# Substitutions in a minibinder against a bacterial polymerase nucleotidyl transferase domain-containing protein

The target was a bacterial polymerase nucleotidyl transferase domain-containing protein.

Target sequence: MEFNLEEWLGELTKKLFDTFEGRIKFIGLQGSYKRNEATDTSDVDVIVILDKIQLNDLQSYHKIIQSMPFKEKACGFVSGLDEIYHWPKYELFQLFNDTVSLYGEFKDFVPLIKRTDAIPAVQTNIANLYHMLSHSYLFENNLIETLKQGYKNVFYILQTEYYIDNYKYIETKQELLELLQGEDREMLTICINMKSLDFSVNPDFYFEKLLNWTKKNLTRY

Starting binder sequence: GVIDVDFKRADIERILSADYNNQRVRSALFTHAYALASFLIRGLSDDEVRRRAREIVRRIGRNVGMSEDEADDLAEKLFELVRRKLQ

Predicted structure:
């Protein structure tokens, strides 16, 4: 049986409304399926907001997921209104920009975000990337996975930096590539071509590029 | 469950003009078809469900450049589709 996103979302939605009825405040699609960048191994990231969340709601949601075809693909975020209204502002902003609404209106939950919110967030992301790189290189036996995860993060960092500089959210890797120059463009090119590249041929080369780029970006703001 | 009808791609394509017939718009319409079905089964009046359909489809339409008149026409077709399926 072949995976069909529209049919899968329809079935999930039917089960959600059967179970939760008017408690559903929002349903959205996120991630690679939203960005039209999905592959056969991609998760389907669905955000669902209910009026409130308690353990029995998670149990009901879990039963729905377990009844789905292709349940191994199911991923995403389930929340109540209280959790969303108190979520860290920049994380909510990133979530909003990576979500297409299937039911309801997500922007009803997202306050306006200033550059002064975005700069600390990107600095944290860059610092986390540095820590992951150095820690994994020294203490973990997973360099190829580290490189894949690290170059994926390059996109999100560049996307946020572009927003800080231009006040415009660029949705996809290809759109952002067309706007970048120099080393940033080179790094995003590696991210885009990651599936066709074999990091195992020269892992230290790709690691050094990523490490040096990360270090430069730690001092960008 | 309470909703025992299915909406098919052909159902959505019959009510959607070719200009807006893409996966993102179809997925949103599928989701809202089930939402409207749930409202009707729970006893909301046809007039109330039509109003909600209009609000829903206007939002979808704004994301893809659909005029409010086009959106309102689509909303009525979506309501009629749902009502027919539930009969």
């Amino acid at each position: 049986m072949e995976f069909n996103l529209e049919e899968w979302l329809g079935e999930l939605t039917k089960k959600l409304f059967d179970t939760f009825e008017g408690r559903i405040k929002f349903i959205g699609l996120q991630g690679s399926y939203k960005r039209n960048e999905a592959t056969d191994t991609s998760d389907v990231d669905v955000i669902v907001i209910l009026d409130k969340i308690q353990l029995n709601d998670l149990q009901s949601y879990h039963k729905i997921i377990q009844s789905m075809p292709f349940k191994e693909k199911a991923c995403g975020f389930v929340s109540g209104l209280d959790e969303i209204y108190h979520w860290p502002k920049y994380e909510l902003f990133q979530l909003f920009n990576d979500t297409v609404s299937l039911y309801g209106e997500f922007k009803d939950f997202v306050p306006l975000i200033k550059r002064t919110d975005a700069i600390p967030a990107v600095q944290t992301n860059i610092a986390n990337l540095y820590h992951m790189l150095s820690h994994s290189y020294l203490f973990e036996n997973n360099l190829i996975e580290t490189l894949k995860q690290g170059y994926k993060n390059v996109f999100y960092i560049l996307q946020t930096e572009y927003y800080i500089d231009n006040y415009k959210y660029i949705e996809t890797k290809q759109e952002l590539l067309e706007l970048l120059q120099g080393e940033d463009r080179e790094m995003l090119t590696i991210c885009i071509n990651m599936k066709s590249l074999d990091f195992s041929v020269n892992p230290d080369f790709y690691f050094e590029k990523l490490l040096n780029w990360t270090k430069k970006n730690l001092t960008r703001y | 469950g309470v909703i025992d009808v299915d909406f098919k791609r052909a159902d959505i394509e019959r009510i959607l003009s070719a200009d807006y017939n893409n996966q993102r718009v179809r997925s949103a319409l599928f989701t809202h078809a089930y939402a409207l079905a749930s409202f009707l089964i729970r006893g909301l009046s046809d007039d109330e469900v039509r109003r909600r359909a209009r609000e829903i489809v206007r939002r979808i339409g704004r994301n893809v450049g659909m005029s409010e008149d086009e959106a309102d026409d689509l909303a009525e077709k979506l309501f009629e589709l749902v009502r027919r399926k539930l009969q």

All structures and binding outcomes described here were computational predictions, and none was measured.

## Phenylalanine in place of Thr31

Taken on its own, phenylalanine in place of the binder's Thr31 was predicted to disfavor binding relative to the starting design. The threonine, on helix 2, had rested against target Thr13, Leu102 and Tyr103, whereas the mutant could not be placed reliably on the target. The ring was probably too large for that space. The starting design remained the current lead.

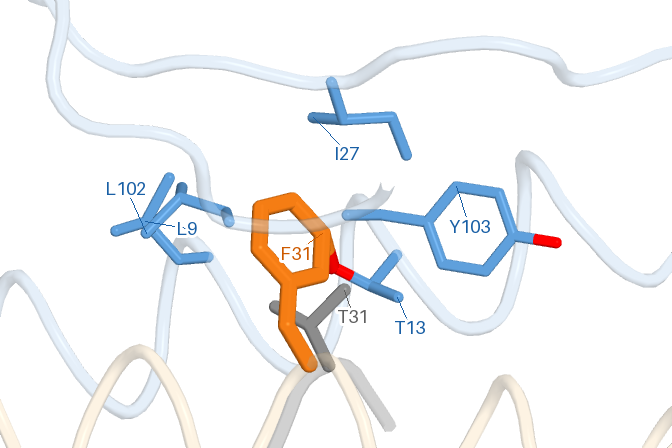
Phenylalanine (orange) in place of binder Thr31 (gray), with target residues including Thr13, Leu102 and Tyr103 in blue. The close-ups each come from a single predicted structure, whose polar contacts are dashed; the text counts only contacts that most of the models share.

## Asparagine in place of Ser27

With asparagine in place of Ser27, the binder was modelled to grip about as tightly as the current lead. Both side chains, on helix 2, only grazed target Glu6, Leu9 and Leu102, with asparagine also brushing Leu5. Elsewhere, binder Val2 settled against target Lys14 and Asp18, while binder Gln23 left target Glu6. The substitution was not kept.

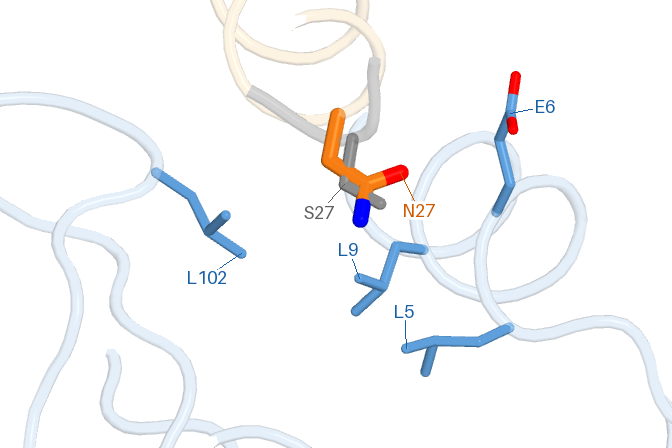
Asparagine in place of binder Ser27, with target Leu5, Glu6, Leu9 and Leu102.

## Tryptophan in place of Ala35

The mutant with tryptophan in place of Ala35 was predicted to associate less readily than the current lead and was dropped. The alanine's methyl group, on helix 2, had tucked against target Phe17 and Tyr103. Tryptophan gave no dependable bound arrangement, suggesting that an indole could not fit beside those rings.

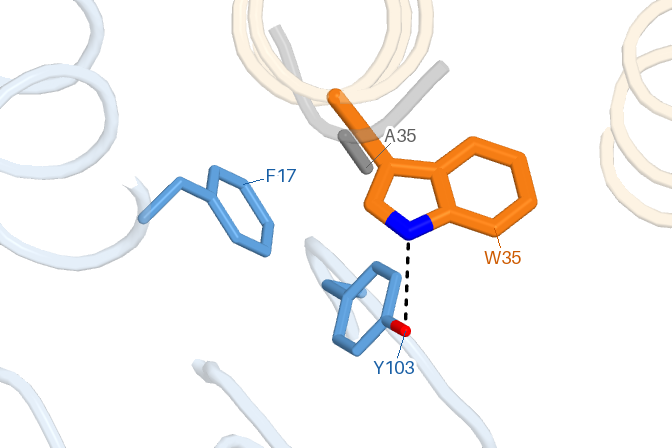
Tryptophan in place of binder Ala35, with target Phe17 and Tyr103.

## Tyrosine in place of Ile3

Tyrosine in place of Ile3 was expected to leave the binder holding the target far less tightly. In the N-terminal loop, isoleucine had lain against target Lys14 and Asp18 and hydrogen-bonded to both through its backbone. The mutant's position on the target was uncertain, and it was discarded. Perhaps the longer, flat side chain disturbed the loop, costing both packing and hydrogen bonds.

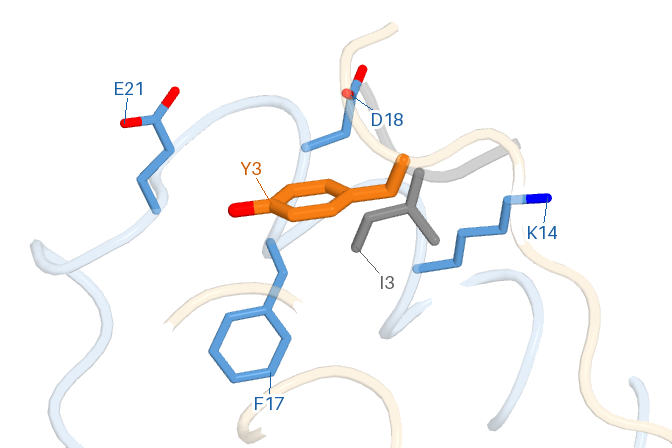
Tyrosine in place of binder Ile3, with target Lys14, Phe17, Asp18 and Glu21.

## Histidine in place of Arg42

With histidine in place of Arg42, predicted affinity was similar to that of the current lead. The arginine, on helix 2, had leaned on target Glu21 without forming a salt bridge, which may explain why its charge was dispensable. Histidine preserved that contact and added a hydrogen bond to the same glutamate, but was not adopted.

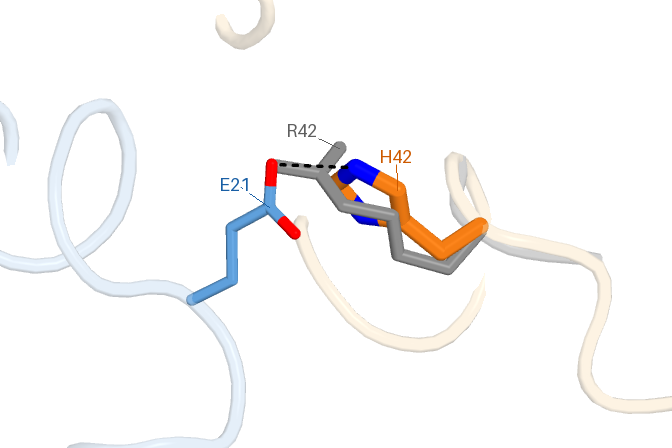
Histidine in place of binder Arg42, with target Glu21 and the earlier binder superimposed on the new pose.

## Asparagine in place of Arg26

By itself, asparagine in place of Arg26 was computed to disfavor binding strongly. From helix 2, the arginine had packed against target Glu6 and formed a salt bridge with it. No convincing complex emerged for the mutant, plausibly because a short, neutral amide supplied neither the reach nor the charge. Arginine stayed.

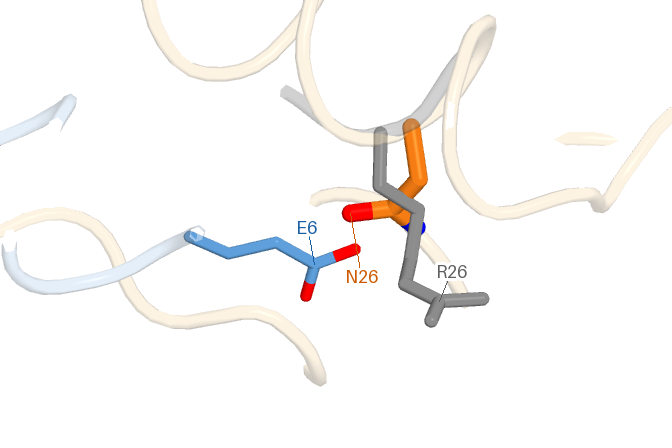
Asparagine in place of binder Arg26, with target Glu6.

## Glutamate in place of Ile56

The binder with glutamate in place of Ile56 was predicted to grip the target far more tightly, and it became the current lead. The isoleucine, on helix 3, had made no consistent target contact. Glutamate hydrogen-bonded to the backbone of Gly104 in a target loop, and binder Ala28 came to rest on target Leu102. A carboxylate can accept a hydrogen bond from an exposed backbone amide, as a hydrocarbon cannot, and this may have helped seat the binder.

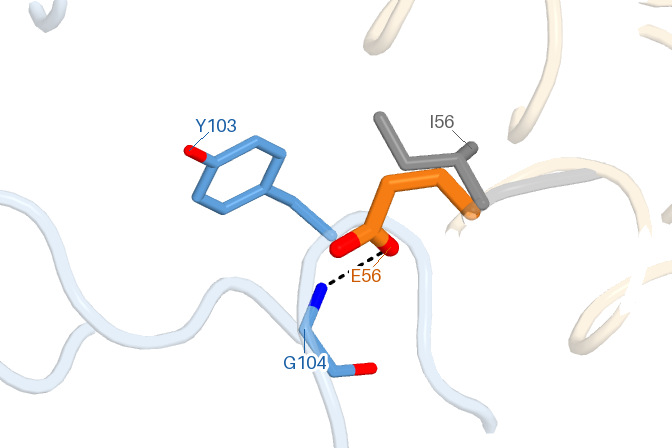
Glutamate in place of binder Ile56, with target Tyr103 and Gly104.

## Serine in place of Arg59

The mutant carrying serine in place of Arg59 was modelled to associate about as readily as the current lead. The arginine, on helix 3, had lain against target Gly104 and Glu105, forming a salt bridge with the latter. Serine touched and hydrogen-bonded to Glu105, while binder Arg62 took over the salt bridge, which probably compensated. The substitution was not carried forward.

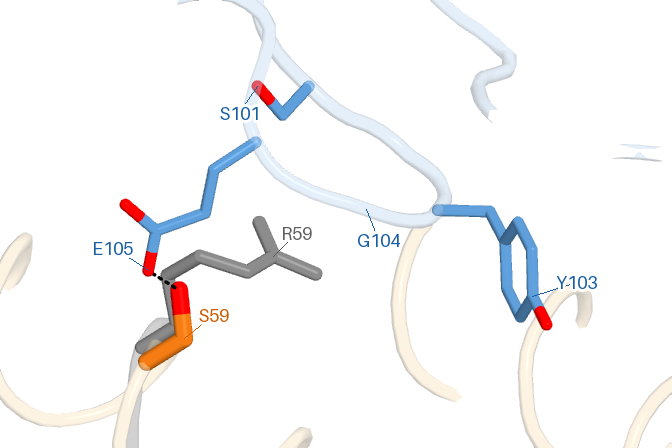
Serine in place of binder Arg59, with target Ser101, Tyr103, Gly104 and Glu105.

## Histidine in place of Arg42, revisited

Histidine in place of Arg42, now alongside Glu56, was expected to leave the binder holding on about as tightly as before. It again maintained the packing against target Glu21 and added a hydrogen bond, while binder Phe30 lost its packing against target Glu6. Competition from water may have made that hydrogen bond worth little. The current lead kept its arginine.

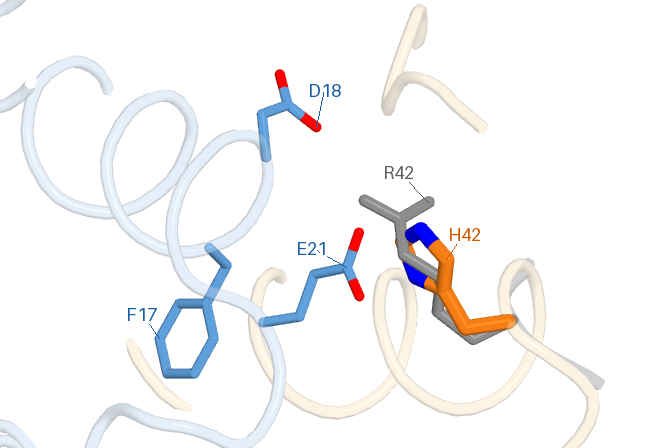
Histidine in place of binder Arg42, with target Phe17, Asp18 and Glu21.

## Leucine in place of Ala35

Leucine in place of Ala35 gave a computed affinity similar to the current lead's and was not retained. Like alanine, it sat against target Phe17 and Tyr103. Binder Thr31 gained contact with target Phe17 as binder Ser38 lost it, binder Arg59 lost its salt bridge to target Glu105, and binder Asp6 approached the like-charged target Glu11. The interface seemed to absorb the extra bulk by rearranging, without net benefit.

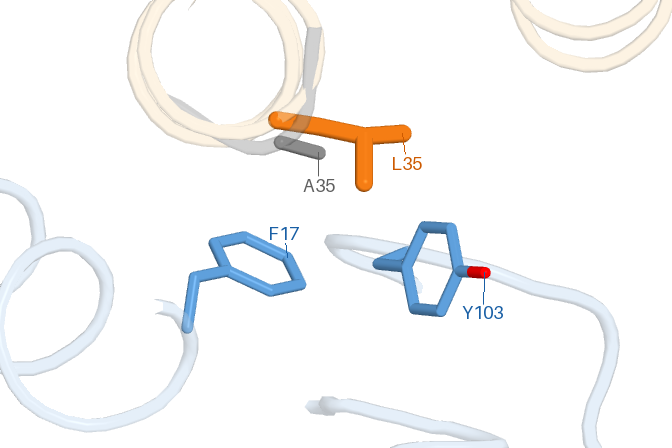
Leucine in place of binder Ala35, with target Phe17 and Tyr103.

## Proline in place of Thr31

Considered alone, proline in place of Thr31 was predicted to weaken binding and was rejected. It touched target Thr13 and Leu102 just as threonine did in the current lead, and binder Arg24 even moved away from the like-charged target Lys34, so the contacts did not explain the result. Proline lacks the amide hydrogen that helices use for backbone bonding and may have strained helix 2.

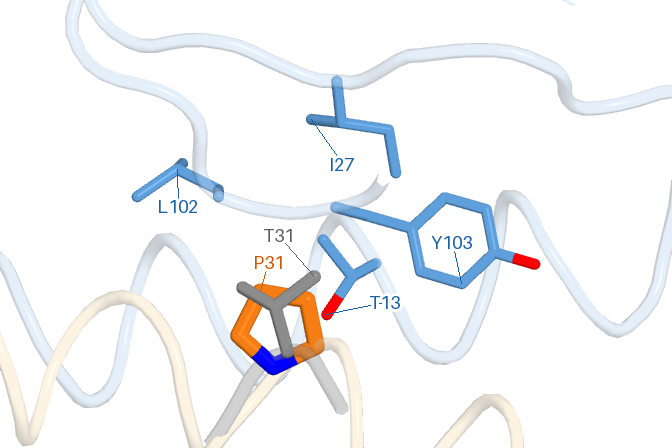
Proline in place of binder Thr31, with target Thr13, Ile27, Leu102 and Tyr103.

## Tyrosine in place of Thr31

The form with tyrosine in place of Thr31 was modelled to grip far less tightly than the current lead. Where threonine had fitted against target Thr13 and Leu102, tyrosine yielded no trustworthy placement of the binder. Together with the phenylalanine mutant, this suggested a site too cramped for an aromatic ring. Threonine remained.

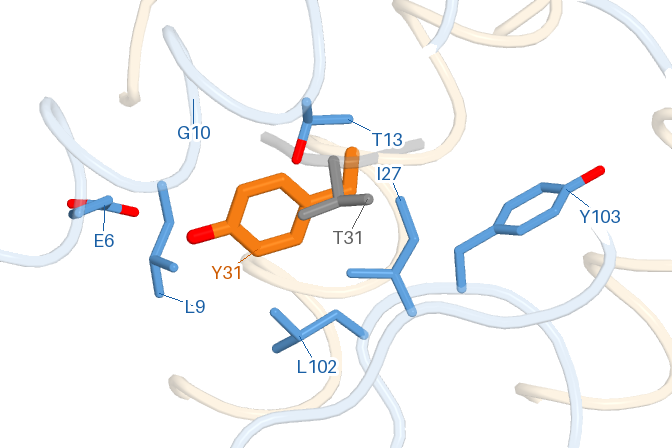
Tyrosine in place of binder Thr31, with target residues including Leu9, Thr13, Leu102 and Tyr103.

## Lysine in place of Val2

The mutant with lysine in place of Val2 was predicted to associate more readily and became the current lead, carrying Glu56 with it. In the N-terminal loop, valine had only skimmed target Asp18, whereas lysine packed against it. A long, positive side chain plausibly suited that acidic neighbor, although no salt bridge appeared. The gain came even as binder Phe30 lost its packing against target Glu6 and binder Arg59 its salt bridge to target Glu105.

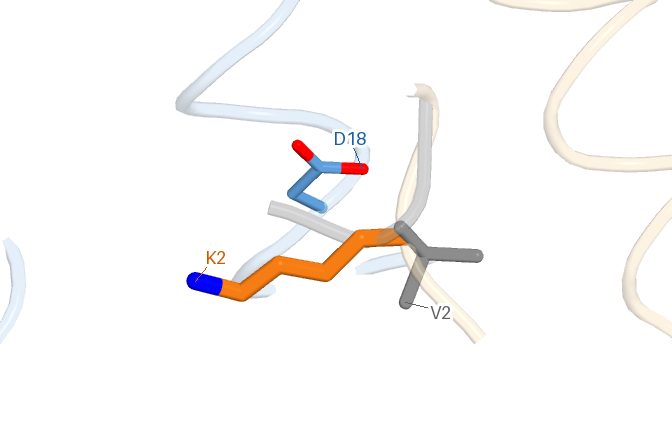
Lysine in place of binder Val2, with target Asp18.

## Methionine in place of Ala35

Methionine in place of Ala35 was expected to leave the binder less tightly bound than the current lead, and it was set aside. Both residues met target Phe17 and Tyr103, so the contacts offered no explanation. Since leucine had been tolerated in an earlier lead, volume alone seemed an unlikely cause. Methionine's greater length, or the cost of ordering its flexible chain, may have mattered.

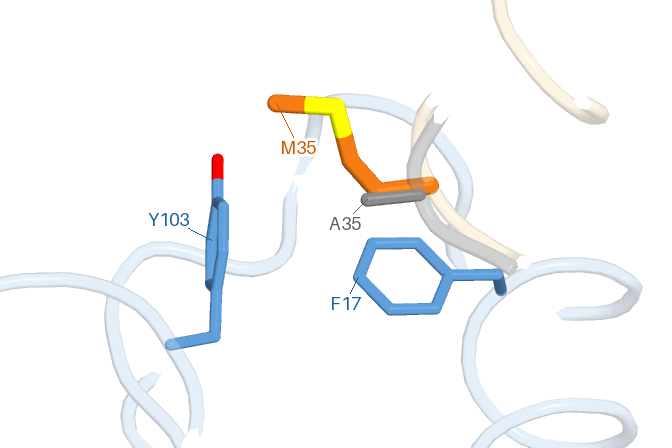
Methionine in place of binder Ala35, with target Phe17 and Tyr103.

## Leucine in place of Tyr34

With leucine in place of Tyr34, predicted affinity was far lower than the current lead's. Both residues reached from helix 2 to Gly10, Thr13 and Lys14 on a target helix, but in the mutant binder Arg26 no longer packed against target Glu6. That loss hardly explained so large an effect. Glycine leaves a shallow patch on a helix, which a broad ring may have covered better than a branched chain. Tyrosine was retained.

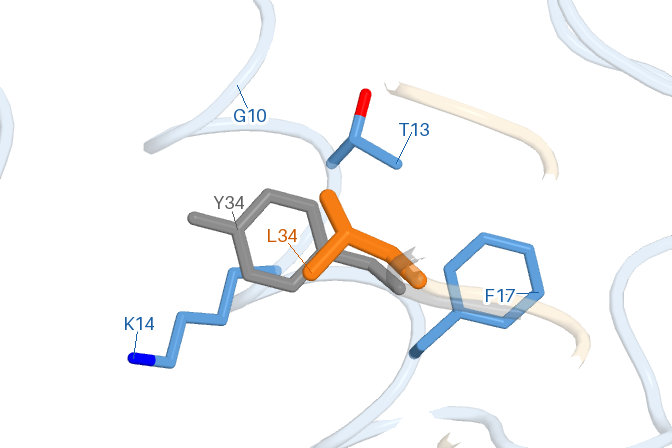
Leucine in place of binder Tyr34, with target Gly10, Thr13, Lys14 and Phe17.

## Aspartate in place of Glu56

On its own, aspartate in place of Glu56 was computed to be roughly neutral for binding, so glutamate stayed. In the current lead, the glutamate now only brushed target Gly104, and aspartate made similarly faint contact with target Tyr103. The earlier gain at this position may therefore have owed more to polarity or negative charge than to one hydrogen bond.

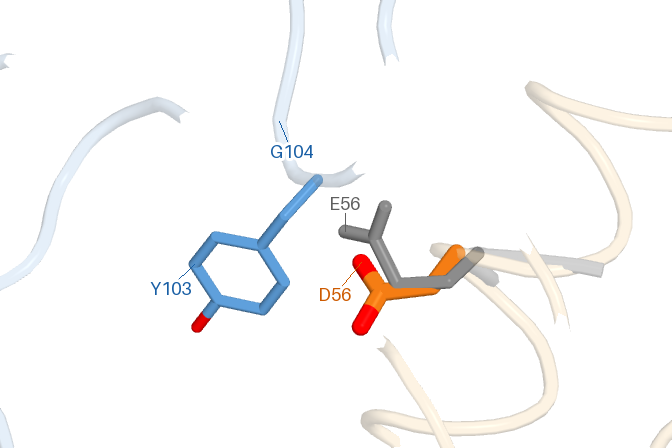
Aspartate in place of binder Glu56, with target Tyr103 and Gly104.

## Isoleucine in place of Phe30

The binder with isoleucine in place of Phe30 was predicted to grip more tightly and became the current lead. On helix 2, phenylalanine had made only glancing contact with target Glu6, and isoleucine touched target Glu6 and Gly10 just as lightly. Binder Lys2 also lost its packing against target Asp18, so the contacts did not account for the improvement. The smaller side chain may have let its neighbors settle better.

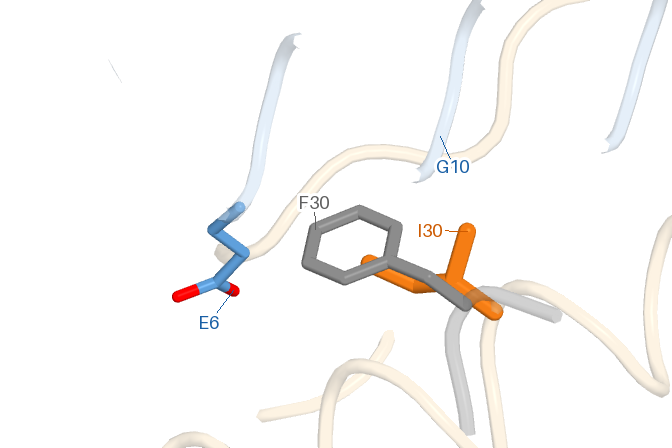
Isoleucine in place of binder Phe30, with target Glu6 and Gly10.

## The resulting design and what the target favored

The best design carried lysine in place of Val2, isoleucine in place of Phe30 and glutamate in place of Ile56. Its predicted binding was far better than the starting design's, and its interface was modelled with confidence.

Final binder sequence: GKIDVDFKRADIERILSADYNNQRVRSALITHAYALASFLIRGLSDDEVRRRAREEVRRIGRNVGMSEDEADDLAEKLFELVRRKLQ

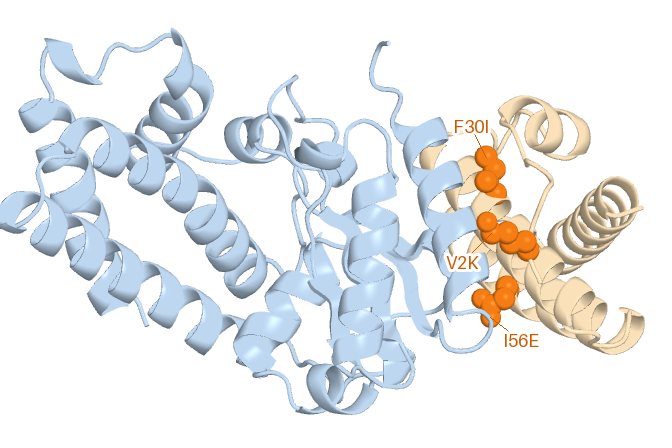
The whole final complex, with the target in pale blue, the binder in pale orange and side chains that differ from the start as orange spheres.

The predictions favored an interface built around the binder's helix 2. They preferred a compact threonine at position 31 against target Thr13, Leu102 and Tyr103, a broad tyrosine ring at 34 over target Gly10 and Lys14, and alanine at 35 against target Phe17 and Tyr103, where leucine was also tolerated.

Around that center, they favored a long, positive side chain at binder position 26 for target Glu6, and isoleucine at 3 against target Lys14 and Asp18. Binder Val5 and Asp6 also held target Lys14, binder Arg24 paired with target Glu171, and binder His32 hydrogen-bonded to the backbone of target Leu102, although none of these was varied. Binder positions 27, 42 and 59 accepted the polar alternatives tried.

The predicted gains came at the margins, from an acidic residue at binder position 56, lysine at 2 and isoleucine at 30, even though none made a firm target contact in the final model. The predictions argued against aromatic rings or proline at 31, tryptophan or methionine at 35, leucine at 34, tyrosine at 3 and asparagine at 26.